A nanobody against a putative gamma-glutamylcyclotransferase

The surface we are looking at is built mostly from helices, with short loops and a little strand at its edges. It mixes aliphatic and aromatic side chains with several glutamates and arginines, and its glycines and alanines leave stretches of backbone within reach. It belongs to a putative gamma-glutamylcyclotransferase from Actinomycetes.

Here is the target: MPLFVYGTLCFEEVLGALLGRVPCAEPAALAGWRAAALARRPYPGLVPAPGGLARGCLLRGLTPEECAVLDAFEGAEYTMRAVAVDGGRAARTYVWCGGDVLAEDWDAERYAERVIAAYGR

And here is the starting nanobody: EVQLVESGGGLVKPGGSLRLSCAASGFTFDYTVMAWFRQAPGKEREFVSKIFGDGSTYYADSVKGRFTISRDNAKNSLYLQMNSLRAEDTAVYYCARFYFENKELKTIWGQGTLVTVSS

A model of the two together, with the target as the first chain:
Amino acid sequence: MPLFVYGTLCFEEVLGALLGRVPCAEPAALAGWRAAALARRPYPGLVPAPGGLARGCLLRGLTPEECAVLDAFEGAEYTMRAVAVDGGRAARTYVWCGGDVLAEDWDAERYAERVIAAYGR
Amino acid sequence: EVQLVESGGGLVKPGGSLRLSCAASGFTFDYTVMAWFRQAPGKEREFVSKIFGDGSTYYADSVKGRFTISRDNAKNSLYLQMNSLRAEDTAVYYCARFYFENKELKTIWGQGTLVTVSS
Repeated sequence: MPLFVYGTLCFEEVLGALLGRVPCAEPAALAGWRAAALARRPYPGLVPAPGGLARGCLLRGLTPEECAVLDAFEGAEYTMRAVAVDGGRAARTYVWCGGDVLAEDWDAERYAERVIAAYGR
Repeated sequence: EVQLVESGGGLVKPGGSLRLSCAASGFTFDYTVMAWFRQAPGKEREFVSKIFGDGSTYYADSVKGRFTISRDNAKNSLYLQMNSLRAEDTAVYYCARFYFENKELKTIWGQGTLVTVSS
């Protein structure tokens, strides 16, 4: 089942550093959720949001070992959930189950600047 | 303890070649993203090349076709073959390793090796 990602895992620099390769990805969106900003964290949390939309990517062809790496990276504050992305496509995704959720959505462009500073182009 | 130690820098004439090496220790090398950066006198550090664990490579436009990044996972080593060197390639070259701390991408730098391209 493909993995829907909406935050830091949308960045090839992050995926490359975690997996040693960049998986095949395609744009996707998840209705009824939002990628929320989290207090004092550079990464987002996916939380329910009636009428909301979380934009991201579907990752395909992940091995069981690669999935374990991503699970460890996300950690205990996220849990895996089955979802349906645009057009009813089955996927799984990391849902935030911690606190510190802010009213504003996560700023992907601000995060991109941090990645460029750390990783280079 | 993570360590990156560059070597192979030196003085070379324009049009010449050098091969830089970076010996890595203190981490699992096989699947990490490794990179070369350089810093010329009076300039900001700039990206040169990176290589993924699967061998995929990327280059700055200024070095494409002249420089080749490679890795030897058995020796925990990263290399940069530099051909057709120009005066503007004069810089300290740094080996870099990317890692995560608190889900934030971070960089560890080597001490650098000086490359001087001069008549």

Every structure is computer-generated, and every effect on binding is predicted from those models rather than measured. Numbering runs sequentially along each chain, with no antibody scheme. Mutations are always in the binder, and each variant is made from and compared with the best design so far, the incumbent. Our first incumbent is the starting nanobody, which cannot be placed reliably on the target.

We begin with Lys50 to Tyr in CDR2 and Phe98 to Ile in CDR3. The pair is predicted to diminish binding. One mutation trades a charge for a ring, and the other trades a ring for a branched chain. Neither design has a dependable pose, so contacts cannot explain the result.

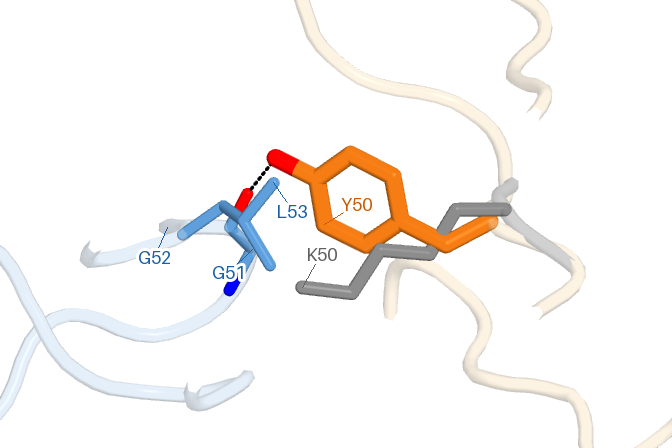
Lys50 to Tyr near target Gly51, Gly52 and Leu53, with the old binder laid onto the new pose, the old side chain gray, the new one orange and target residues blue. Here and below, any dashes link polar atoms that lie close in one sampled model; the text follows the consensus of the predictions, so the two can differ.

Val33 to Thr, in CDR1, is predicted to be neutral. Threonine keeps the shape of valine while exchanging a methyl for a hydroxyl. The binder's placement is still uncertain, so we cannot assign that hydroxyl a partner. The starting design stays.

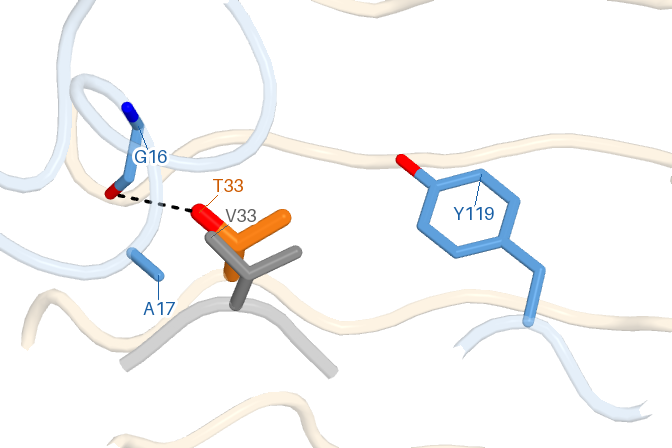
Val33 to Thr, with target Gly16, Ala17 and Tyr119.

Next come Phe52 to Tyr in CDR2, and Phe100 to Ile and Asn102 to Gly in CDR3. The modelled interaction gets stronger, and a well-defined pose appears. Tyr52 lies against target Gly16, Gly20 and Val22, while Ile100 nestles among target Val14, Ala17, Leu18 and Phe73. Gly102 makes no lasting contact. Isoleucine plausibly fits that hydrophobic patch, and glycine may help the loop turn, but we cannot divide the credit. All three mutations are carried forward.

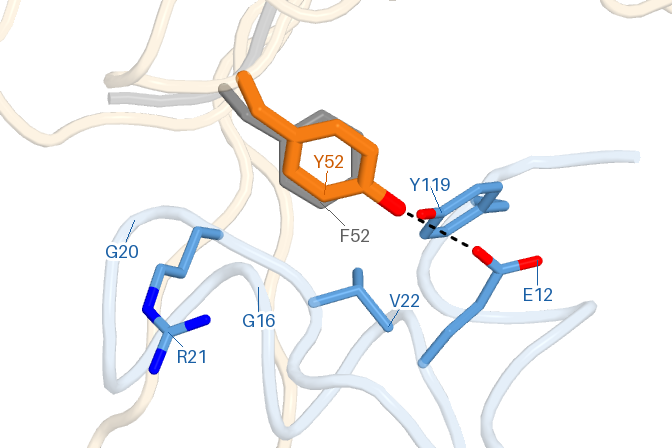
Phe52 to Tyr, with target Glu12, Gly16, Gly20, Arg21, Val22 and Tyr119.

In CDR1, Asp30 to Ser together with Val33 to Thr is predicted to boost binding. Position 30 has no steady partner before or after. Val33 rested against target Gly16, and Thr33 now hydrogen bonds to that residue's backbone. The threonine, neutral earlier, may need a settled pose to be useful, although removing the aspartate's charge could also matter. This becomes the incumbent.

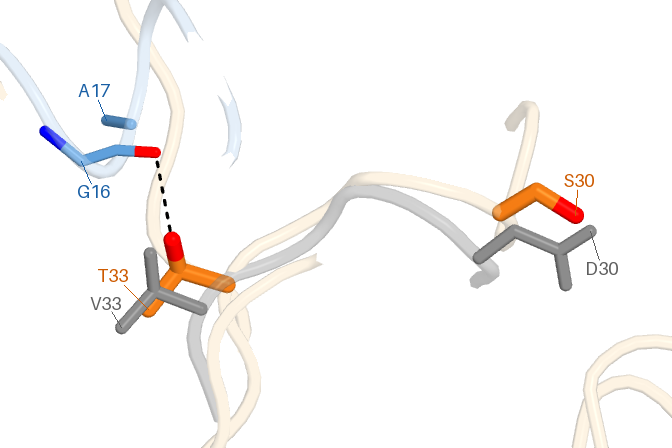
Val33 to Thr and Asp30 to Ser, with target Gly16 and Ala17.

Now take Tyr52 to Trp, Phe98 to Val and Lys103 to Tyr. Together they are predicted to be strongly deleterious. In the incumbent, Tyr52 touches target Gly16 and Val22, and Phe98 meets target Tyr119. Lys103, in CDR3, lies along target Tyr43 and Phe73, hydrogen bonds to the Phe73 backbone and forms a salt bridge with Glu74. The variant has no reliable pose. Tyrosine cannot make that salt bridge, which is one possible cause, but the size changes at 52 and 98 are candidates too.

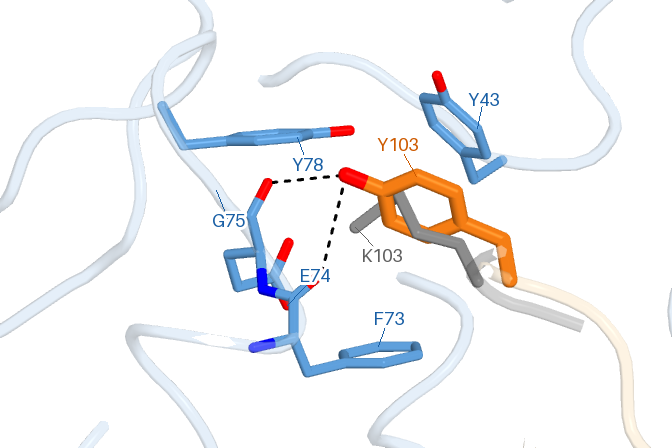
Lys103 to Tyr, with target Tyr43, Phe73, Glu74, Gly75 and Tyr78.

With Thr33 to Val, Tyr52 to Phe and Phe98 to Leu, the modelled interaction gets weaker. Val33 touches target Gly16 without the hydrogen bond, Phe52 meets target Glu12 as well as Gly16 and Val22, and Leu98 stays against target Tyr119. Binder Lys50 even gains a salt bridge to target Glu13. Losing the hydroxyls at 33 and 52 may outweigh that gain, though this variant isolates neither.

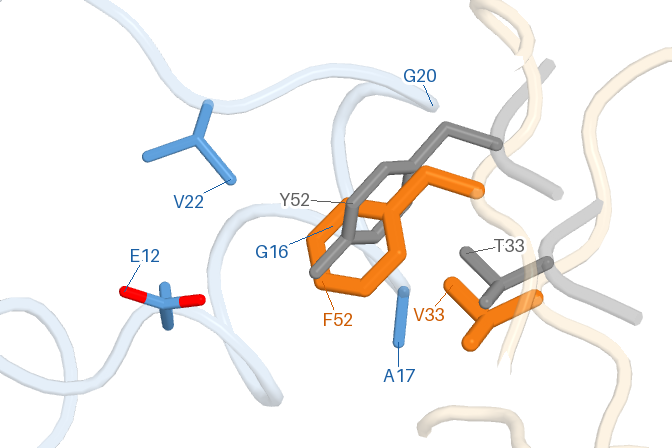
Tyr52 to Phe and Thr33 to Val, with target Glu12, Gly16, Ala17, Gly20 and Val22.

In CDR3, Tyr99 to Gln, Lys103 to Met and Leu105 to Tyr are predicted to diminish binding sharply. Tyr99 only grazed target Ala17, whereas Leu105 sat against target Glu13, Ala118 and Tyr119. Methionine keeps the length of lysine but offers target Glu74 no charge, and tyrosine may be too bulky at 105. These remain guesses, because the variant cannot be placed with confidence.

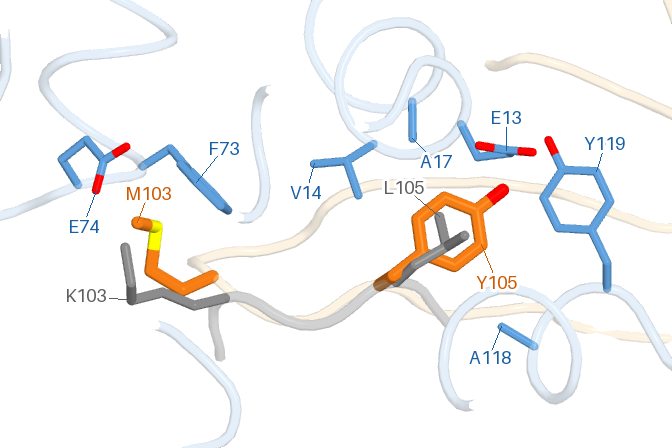
Lys103 to Met and Leu105 to Tyr, laid onto the earlier design's pose, with target Glu13, Phe73, Glu74, Ala118 and Tyr119.

The next variant combines Ile100 to His, Leu105 to Tyr and Thr107 to Val, all in CDR3. Its modelled interaction is much weaker, and its pose is uncertain. Histidine brings a polar ring to the position that faced target Val14, Ala17, Leu18 and Phe73. Thr107 hydrogen bonded to the backbone of target Ala118, and valine has no hydroxyl. Either change, or the larger ring at 105, could be responsible.

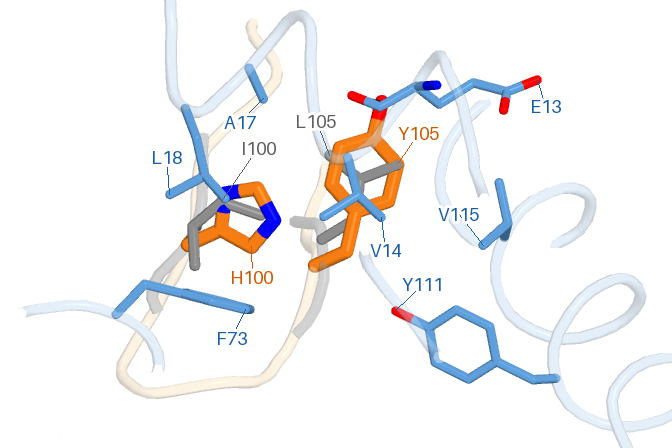
Leu105 to Tyr and Ile100 to His, with target Glu13, Val14, Ala17, Leu18, Phe73, Tyr111 and Val115.

Tyr99 to Phe, on its own, leaves predicted binding about the same. Either ring just brushes target Ala17, so the hydroxyl seems to contribute little here. The incumbent keeps its tyrosine.

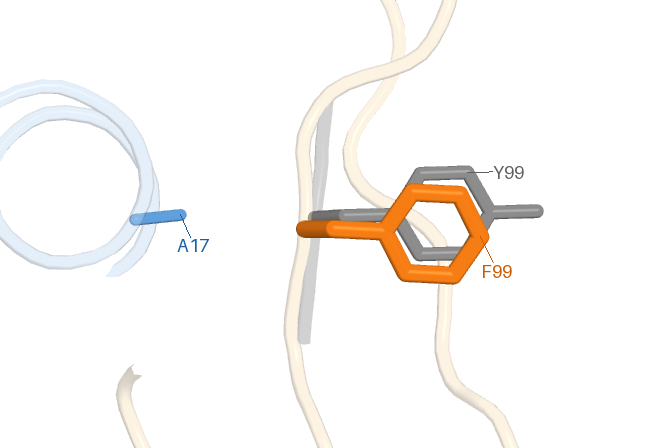
Tyr99 to Phe, with target Ala17.

Lys50 to Ile, in CDR2, is predicted to be highly deleterious. The lysine leaned on target Tyr119, and with isoleucine no dependable pose remains. A long, flexible chain with a charged tip may suit this spot better than a shorter, branched hydrophobe, though that contact alone hardly explains so large an effect.

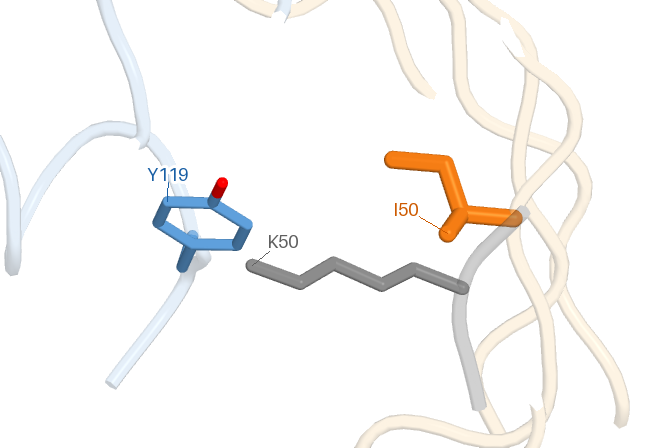
Lys50 to Ile, with target Tyr119.

When Thr33 to Tyr is paired with Ile100 to Ser, predicted binding falls steeply. The binder again loses its defined placement. A large ring may not fit where threonine reached the backbone of target Gly16, and serine is probably too small and polar to cover the patch around target Leu18 and Phe73. We cannot separate the two effects.

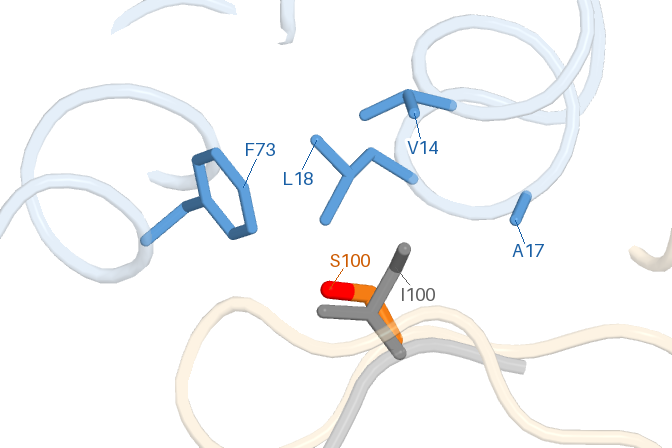
Ile100 to Ser, with target Val14, Ala17, Leu18 and Phe73.

Tyr52 to Asp makes the modelled interaction far weaker. The ring that covered target Gly16 and Val22 is gone, and the pose becomes unreliable. This single mutation suggests that the site prefers a broad, uncharged side chain. A short carboxylate is costly to bury and might also be repelled by nearby target Glu12.

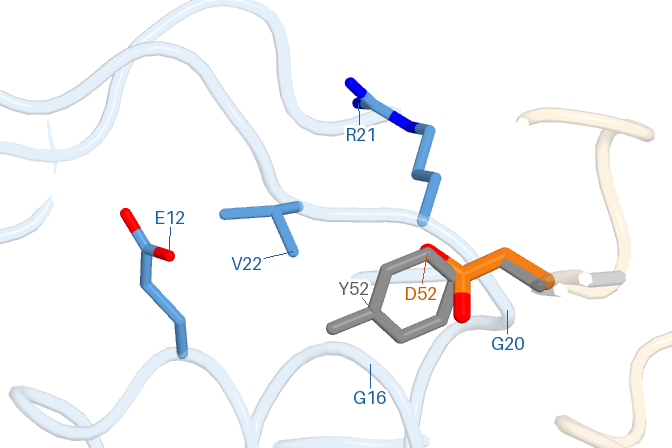
Tyr52 to Asp, with target Glu12, Gly16, Gly20, Arg21 and Val22.

Phe98 to Leu, this time alone, is predicted to boost binding greatly. Both side chains contact target Tyr119, so look at what happens elsewhere. Binder Tyr31, in CDR1, now lies against target Leu18 and Leu19 and hydrogen bonds to the Leu18 backbone. Meanwhile binder Thr33 loses its bond to target Gly16, and binder Glu104 gives up its contact with target Pro42 and its salt bridge to Arg114.

The smaller leucine may let the binder settle differently, bringing Tyr31 onto the target. The same mutation appeared earlier in a losing variant with Val33 and Phe52, so its neighbours evidently matter. Leu98 joins the incumbent.

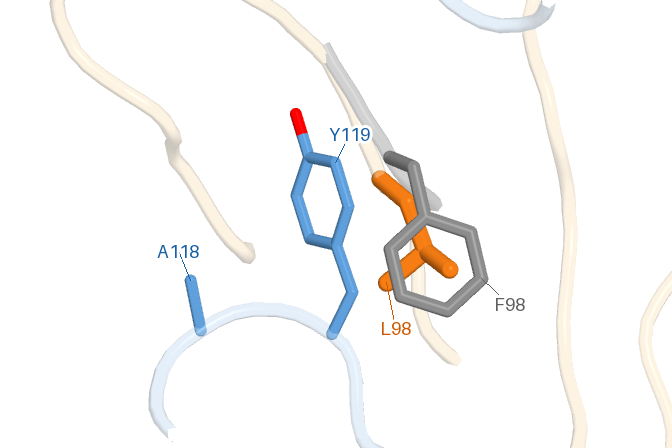
Phe98 to Leu, with target Ala118 and Tyr119.

Leu105 to Ile is predicted to be strongly deleterious. Isoleucine keeps leucine's contacts with target Val115, Ala118 and Tyr119, and adds Val14. The binder's Thr33 hydrogen bond and Glu104 salt bridge return, but Tyr31 lets go of target Leu18 and Leu19. Moving the branch closer to the backbone may shift the binder toward its previous seating. Notice that an added local contact need not mean a better interface.

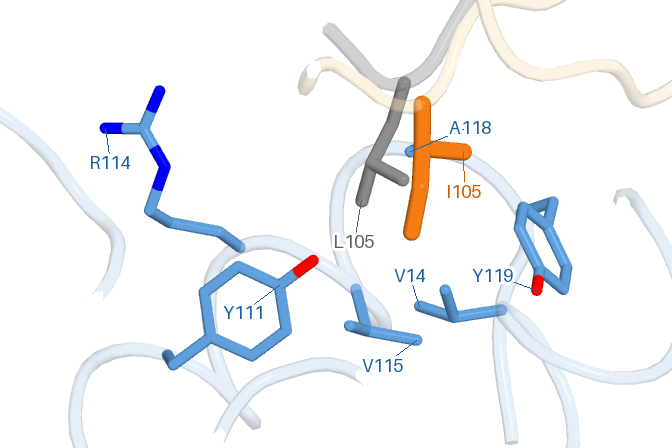
Leu105 to Ile, with target Val14, Tyr111, Arg114, Val115, Ala118 and Tyr119.

With Lys103 to Ile and Lys106 to Ile, both in CDR3, the modelled interaction gets much weaker. No trustworthy pose remains. Lys106 only skimmed target Tyr119, while Lys103 lay against target Tyr43, Phe73 and Glu74 and paired with the glutamate's charge. That makes 103 the likelier cause, in line with the other variants that replace it, although none changes it alone.

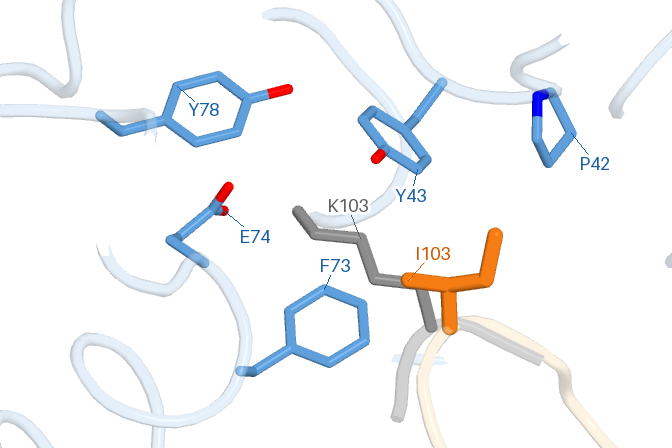
Lys103 to Ile, with target Pro42, Tyr43, Phe73, Glu74 and Tyr78.

Glu104 to Gln with Thr107 to Trp is predicted to diminish binding severely. Glu104 has no steady contact in the incumbent, whereas Thr107 hydrogen bonds to the backbone of target Ala118. Tryptophan may be too large for such a close approach, but the variant's placement is too uncertain to confirm that.

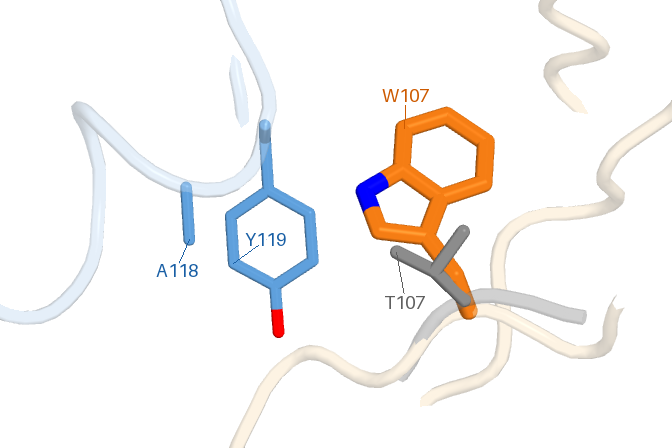
Thr107 to Trp, with target Ala118 and Tyr119.

Now consider Leu98 to Phe with Lys106 to Phe. The modelled interaction is far weaker. Phe98 still meets target Tyr119, while Phe106 loses the lysine's faint touch on it. Binder Tyr31 leaves target Leu18 and Leu19, and binder Thr33 and Glu104 recover their former contacts. This reverses the rearrangement that came with Leu98, so the reversion could well account for the loss.

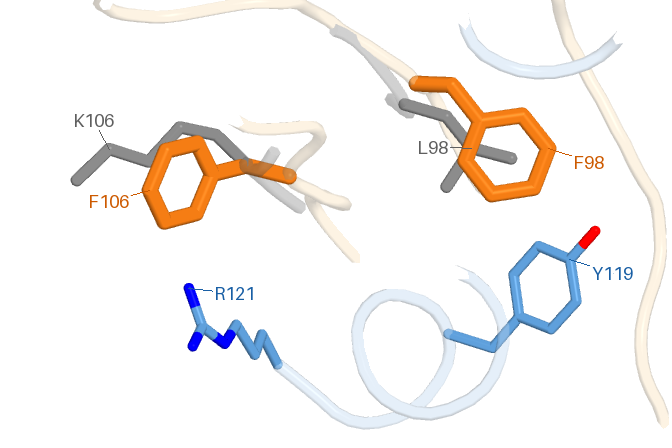
Leu98 to Phe and Lys106 to Phe, with target Tyr119 and Arg121.

Gly53 to Leu, in CDR2, is predicted to be highly deleterious. The main-chain hydrogen bond with target Gly20 survives, and leucine adds contact with that glycine. Binder Tyr52 extends onto target Gly20 and Arg21, and Thr33 regains its bond to target Gly16. Yet Tyr31 again loses target Leu18 and Leu19. A side chain at 53 may tilt the binder away from those leucines, and the incumbent keeps its glycine.

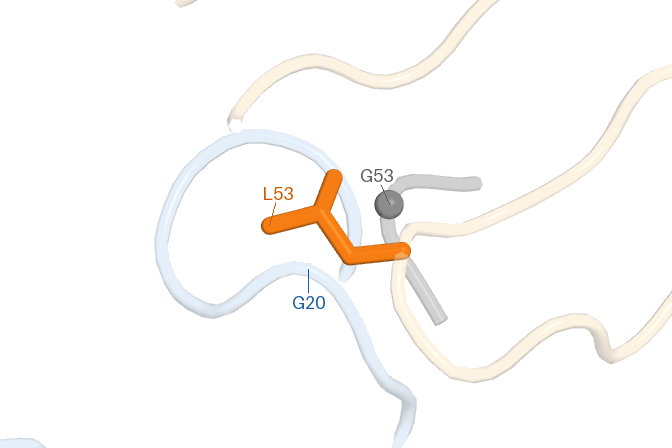
Gly53 to Leu, with target Gly20.

The best design overall therefore carries Asp30 to Ser, Val33 to Thr, Phe52 to Tyr, Phe98 to Leu, Phe100 to Ile and Asn102 to Gly. It has a confidently modelled interface and is predicted to bind far better than the starting nanobody.

Here is its sequence: EVQLVESGGGLVKPGGSLRLSCAASGFTFSYTTMAWFRQAPGKEREFVSKIYGDGSTYYADSVKGRFTISRDNAKNSLYLQMNSLRAEDTAVYYCARLYIEGKELKTIWGQGTLVTVSS

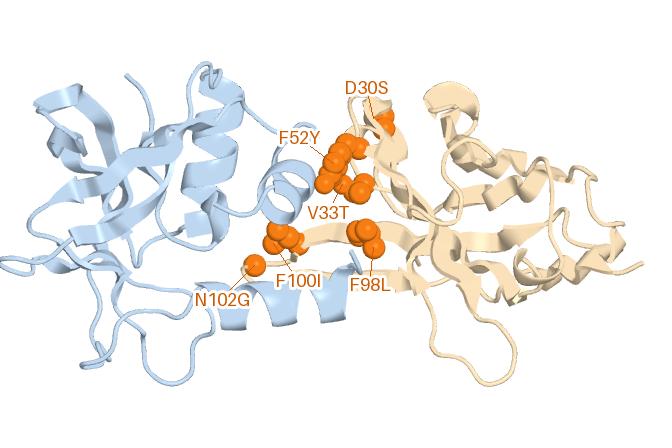
The whole final complex, with the target pale blue, the binder pale orange and the side chains that differ from the start as orange spheres.

So what does this target want from a binder? In CDR3, the predictions favor aliphatic side chains of particular shapes: Ile100 on the patch formed by target Val14, Ala17, Leu18 and Phe73, Leu98 against target Tyr119, and Leu105 against target Val115, Ala118 and Tyr119. They also favor keeping the long, positive Lys103 beside target Glu74 and the small, polar Thr107 at the backbone of target Ala118, though that evidence comes from combined mutations. Binder position 99 bonds to target Tyr119 through its own backbone and accepts either tyrosine or phenylalanine.

In the other loops, the favored arrangement has Tyr31 lying on target Leu18 and Leu19 and bonding to their backbone, and the Tyr52 ring over target Gly16 and Val22. Binder Gly53 and Asp54 make main-chain hydrogen bonds with target Gly20. From the framework, Phe37 meets target Tyr119 and Gly120, and Phe47 meets target Arg121.

The predictions argue against isoleucine at binder position 50 or 105, aspartate at 52, leucine at 53 and a return to phenylalanine at 98. With less certainty, they disfavor polar residues at 100, loss of the charge at 103 and bulk at 33 or 107. Above all, they favor keeping Tyr31 seated, since every variant that trades its contacts for others is predicted to bind far more weakly.